Nanobody mutations at the BTBD19 interface

The target is human BTB/POZ domain-containing protein 19 (BTBD19).

Target sequence: MEPLGLVVHGKAEPFSAALRSLVNNPRYSDVCFVVGQERQEVFAHRCLLACRCNFFQRLLGTEPGPGVPSPVVLSTVPTEAFLAVLEFLYTNSVKLYRHSVLEVLTAAVEYGLEELRELCLQFVVKVLDVDLVCEALQVAVTFGLGQLQERCVAFIEAHSQEALRTRGFLELSAAALLPLLRSDKLCVDEAELVRAARSWARVGAAVLERPVAEVAAPVVKELRLALLAPAELSALEEQNRQEPLIPVEQIVEAWKCHALRRGDEARGAPCRRRRGTLPREHHRFLDLSFK

Starting nanobody, numbered sequentially along the chain: EVQLVESGGGLVQAGGSLRLFCAASGFTVSDNYMAWLRQAPGKRREWVALIYSGGSTDYADSVKDRFTISRDNAKNTVSLQMNSLKPEDTAIYFCAKRGYDWPSGYRTWDHWGQGTQVTVSS

Every structure and every effect on binding here is a computed prediction, not a measurement.

Trial 1. Does D31Q+Y33K leave the target bound more firmly than the starting sequence does?

Result: No, just as firmly, by prediction. In CDR1, Lys33 trades tyrosine's packing and its hydrogen bonds to target Asp131 and Glu135 for a salt bridge with Glu135. The Gln31 backbone gains a hydrogen bond to target Arg167. Gains and losses may cancel, and the start remains the parent sequence.

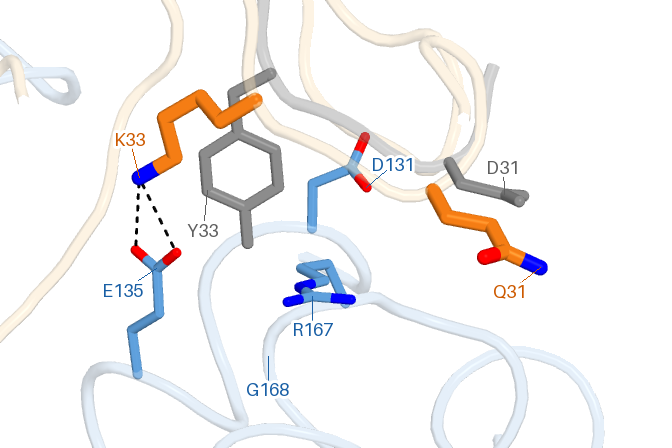
Y33K+D31Q with target Asp131, Glu135 and Arg167; old side chains are gray, new ones orange and target residues blue. Here and below, any dashes link polar atoms that lie close in one sampled model; the text follows the consensus of the predictions, so the two can differ.

Trial 2. Does binding get worse or better with G54Y?

Result: Most likely neither, the prediction says. Tyr54 in CDR2 keeps glycine's backbone hydrogen bond to target Asp131 and adds packing against target Val130 and Glu162. A ring seems to fit without helping, and it is not kept.

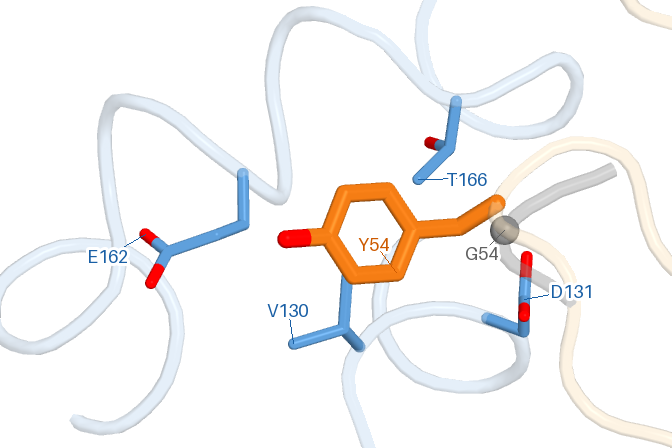
G54Y with target Val130, Asp131, Glu162 and Thr166.

Trial 3. Is binding preserved, improved or reduced following R98Y+W109Y?

Result: Improved, as modelled. In CDR3, Tyr98 gives up arginine's salt bridge with target Glu103, but retains the hydrogen bond to the backbone of target His99 and rests against that residue. Tyr109 hydrogen-bonds to target Glu80, where tryptophan has no lasting contact. Either could explain the gain, and both enter the parent sequence.

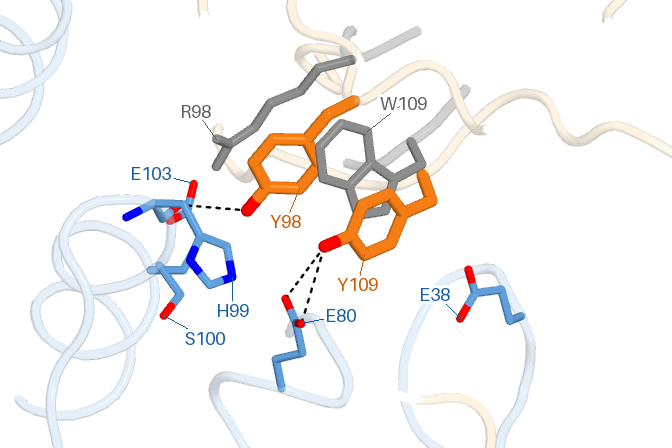
R98Y+W109Y with target Glu80, His99 and Glu103.

Trial 4. What is the effect of L50F+Y98R+D101T on binding?

Result: Neutral, by prediction. Phe50 in CDR2 lies against target His99, as leucine does. Binder Arg98 leaves His99 for a salt bridge with target Glu135 and a backbone hydrogen bond to target Arg167. Thr101 exchanges a glancing contact with target Gln37 for hydrogen bonds to target Glu171. The parent sequence stands.

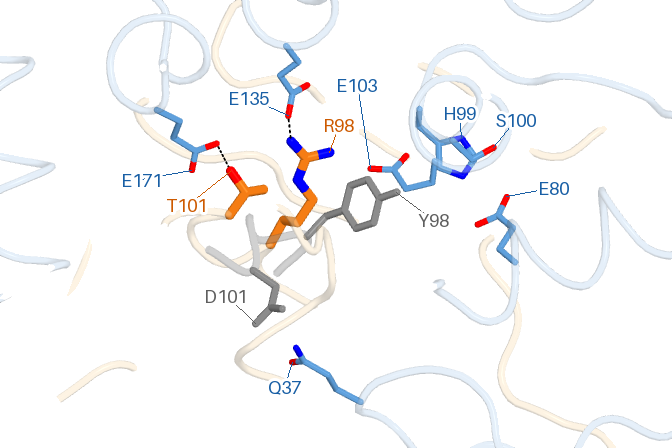
Y98R+D101T with target Gln37, His99, Glu135 and Glu171.

Trial 5. What is the binding outcome of D58Q+Y109K?

Result: A large predicted reduction. In the parent sequence, Asp58 in CDR2 forms a salt bridge with target Arg98, and Tyr109 hydrogen-bonds to target Glu80. The variant cannot be placed reliably, so its contacts are unknown. Removing the charge facing the target's arginine is a plausible cause, but neither mutation is tested alone. Both are dropped.

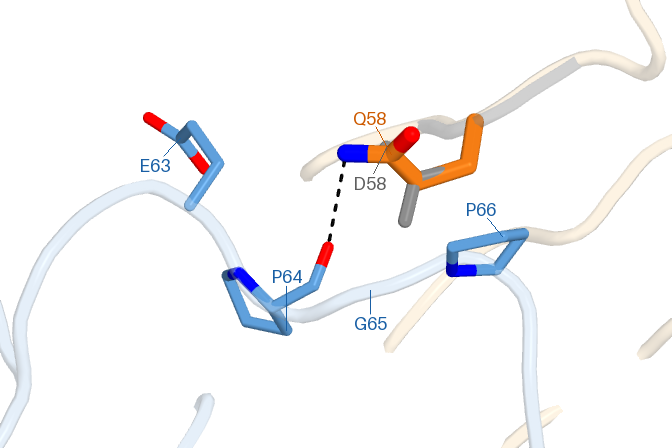
D58Q, with the old binder laid onto the new pose, and target Glu63, Pro64, Gly65 and Pro66.

Trial 6. Would D31Y+Y98R outcompete the parent sequence for the target?

Result: Yes, the prediction suggests it would. Binder Arg98 regains its salt bridge with target Glu103 and still hydrogen-bonds to the backbone of target His99, though the ring packing goes. Tyr31, like aspartate, only grazes target Arg167. Charge pairing may help here, but arginine's return brings no gain alongside the other mutations of trial 4. Both mutations carry forward.

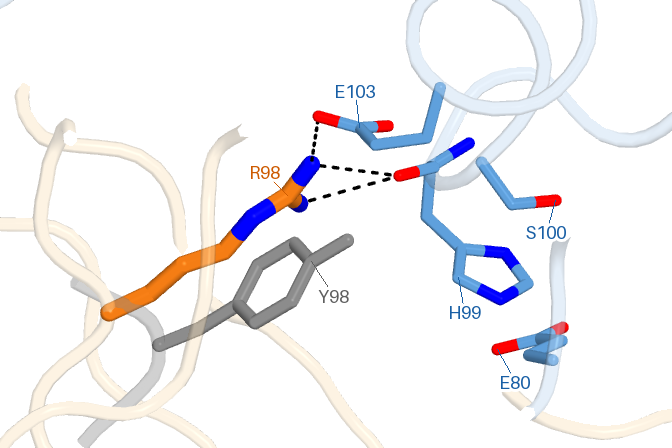
Y98R with target Glu80, His99, Ser100 and Glu103.

Trial 7. Does Y31D+L50F+S104H hold the target more firmly than the parent sequence does?

Result: No, the modelled hold is about as firm. Each position keeps its partner: Asp31 brushes target Arg167, Phe50 meets target His99, and His104 in CDR3 sits against target Thr76. None is adopted.

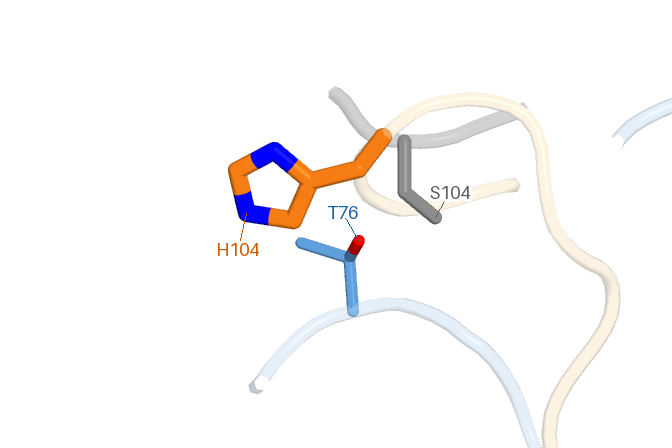
S104H with target Thr76.

Trial 8. Does W102K make binding worse or better?

Result: Far worse, by prediction. Trp102 in CDR3 rests on target Glu171 and Val207, whereas the lysine variant has no trustworthy docked position. Although lysine could pair with glutamate, a flexible, charged chain probably cannot replace the broad aromatic surface. Tryptophan stays.

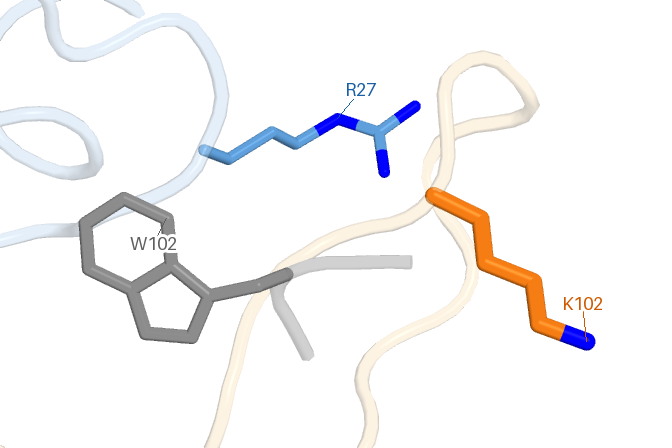
W102K, with the old binder laid onto the new pose, and target Arg27.

Trial 9. Does Y31D+G54S preserve, improve or reduce binding?

Result: It improves predicted binding. Ser54 keeps the backbone hydrogen bond to target Asp131 and adds one from its hydroxyl, a natural partner for a carboxylate. Asp31, like tyrosine, hardly reaches target Arg167. In CDR3, Tyr100 and Trp102 gain packing on target Gln138 and Leu172, respectively. The hydroxyl may contribute, but its effect is not isolated. This becomes the parent sequence.

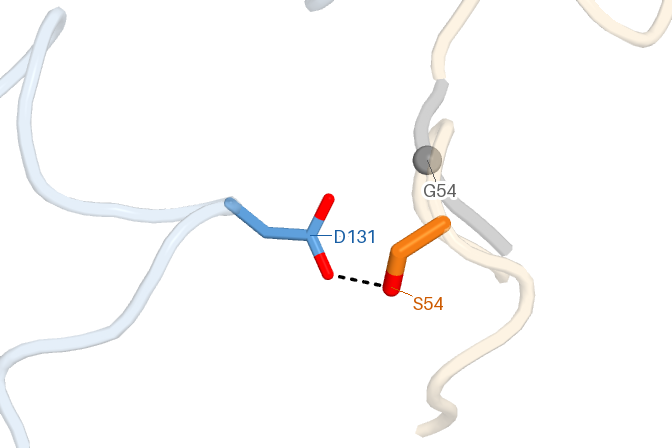
G54S with target Asp131.

Trial 10. How does S53Q+T108S affect binding?

Result: Negatively, as computed. Gln53 in CDR2 retains serine's hydrogen bond to the backbone of target Arg167 and also reaches target Arg165 and Thr166. However, Ser108 in CDR3 only skims target Gln37, where threonine packs, and binder Tyr33 loses its packing on target Glu135 and Arg167. These losses may outweigh the new contacts. Neither mutation is kept.

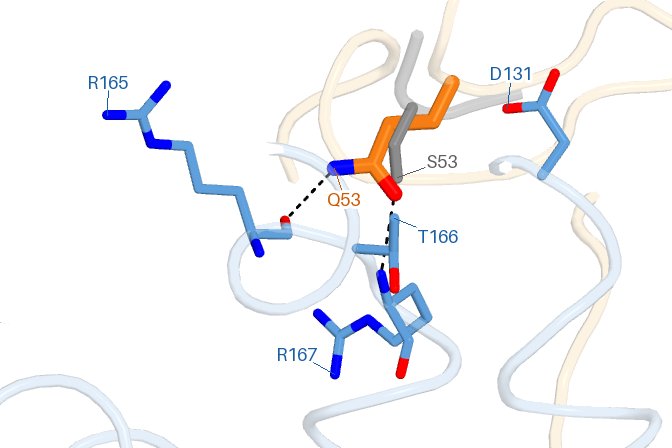
S53Q with target Asp131, Arg165, Thr166 and Arg167.

Trial 11. What is the binding outcome of A35S+L50F+S54G?

Result: A predicted reduction. Gly54 lacks serine's side-chain hydrogen bond to target Asp131, Phe50 meets target His99 more fully than leucine, and binder position 35 makes no steady contact either way. The lost bond or an indirect effect of Ser35 could matter, but the causes cannot be separated. The parent sequence stands.

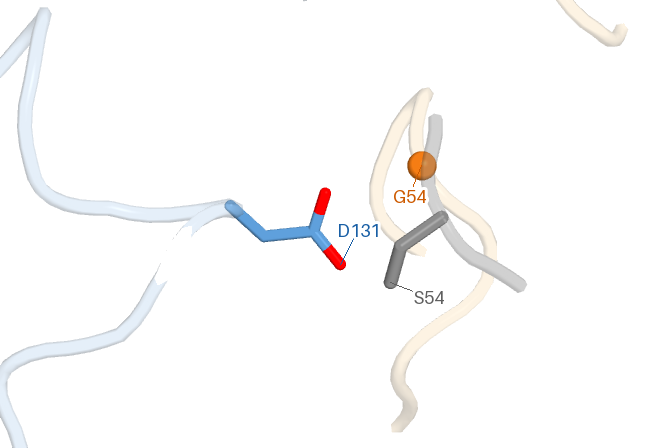
S54G with target Asp131.

Trial 12. Would L50F+S54E+T108V outcompete the parent sequence?

Result: Plausibly not; they are predicted to be evenly matched. Glu54 replaces serine's hydrogen bonds to target Asp131 with a close approach of like charges, perhaps offset by packing on target Thr166 and a hydrogen bond to the backbone of target Arg167. Phe50 gains contact with target His99, while Val108 loosens contact with target Gln37. Nothing carries forward.

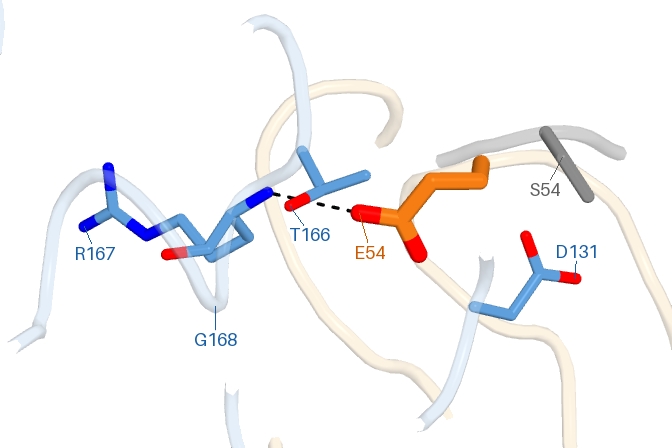
S54E with target Asp131, Thr166, Arg167 and Gly168.

Trial 13. Does N32H leave the target bound more firmly than the parent sequence does?

Result: No, just as firmly, as modelled. His32 in CDR1 leans on target Arg167, which asparagine scarcely touches, but binder Ser53 loses its hydrogen bond to that residue. The trade appears even, and Asn32 stays.

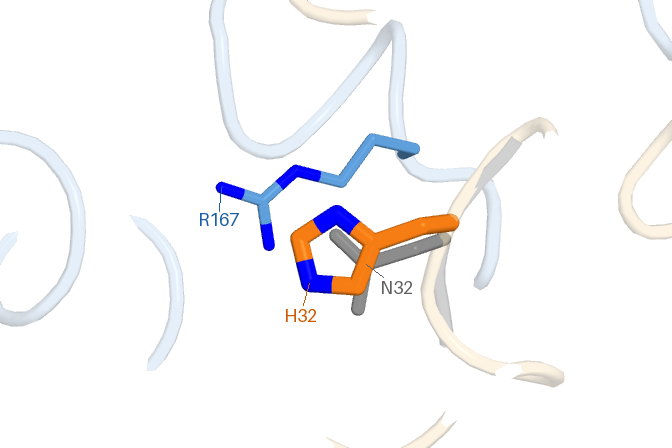
N32H with target Arg167.

Trial 14. Does binding get worse or better with S54G+H111Y?

Result: Most likely neither, by prediction. Gly54 loses the hydroxyl bond to target Asp131, while binder Ser56 gains a backbone bond to it, possibly compensating. Position 111 in CDR3 has no stable target contact before or after. Serine at 54 thus seems dispensable in this setting, but the parent sequence is unchanged.

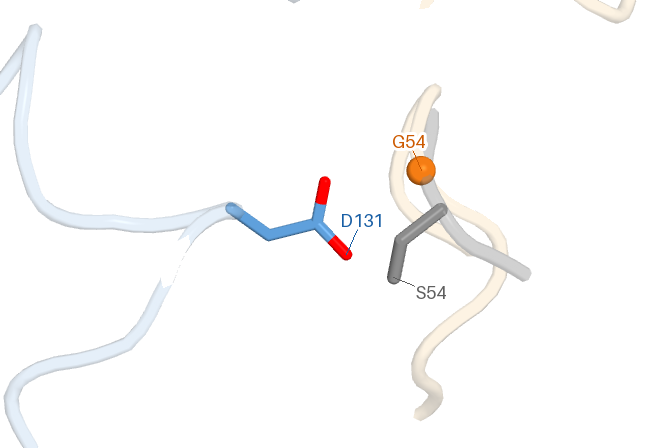
S54G with target Asp131.

The best design comes from trial 9 and is predicted to bind far better than the start. Because positions 31 and 98 revert, it differs only by G54S+W109Y.

Final sequence: EVQLVESGGGLVQAGGSLRLFCAASGFTVSDNYMAWLRQAPGKRREWVALIYSSGSTDYADSVKDRFTISRDNAKNTVSLQMNSLKPEDTAIYFCAKRGYDWPSGYRTYDHWGQGTQVTVSS

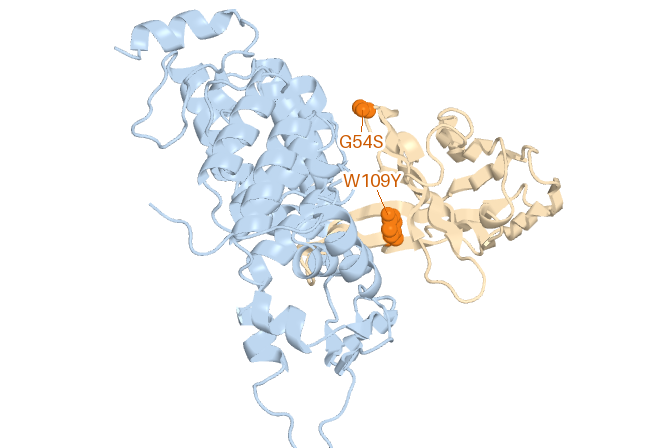
The final complex, with the target pale blue, the binder pale orange and the side chains changed by G54S+W109Y as orange spheres.

The predictions favor a binder with a polar CDR2: small hydroxyl side chains at 54 and 56 for target Asp131, Tyr52 against target Arg98 and Asp131, and an acid at 58 for that arginine. Framework Asp61 likewise pairs with target Lys95. In CDR3, they favor Trp102 near target Leu172, Tyr106 across target Thr76 to Pro78, and arginines at 98 and 107 facing target His99 and Glu103. Binder Tyr109 accompanies the gain, although the final contacts do not explain why.

Binder positions 31 and 54 accept varied side chains, and added bulk at 32, 50 or 104 shows no predicted benefit. Above all, the predictions argue against W102K and D58Q+Y109K, and less strongly against S53Q+T108S and A35S+L50F+S54G.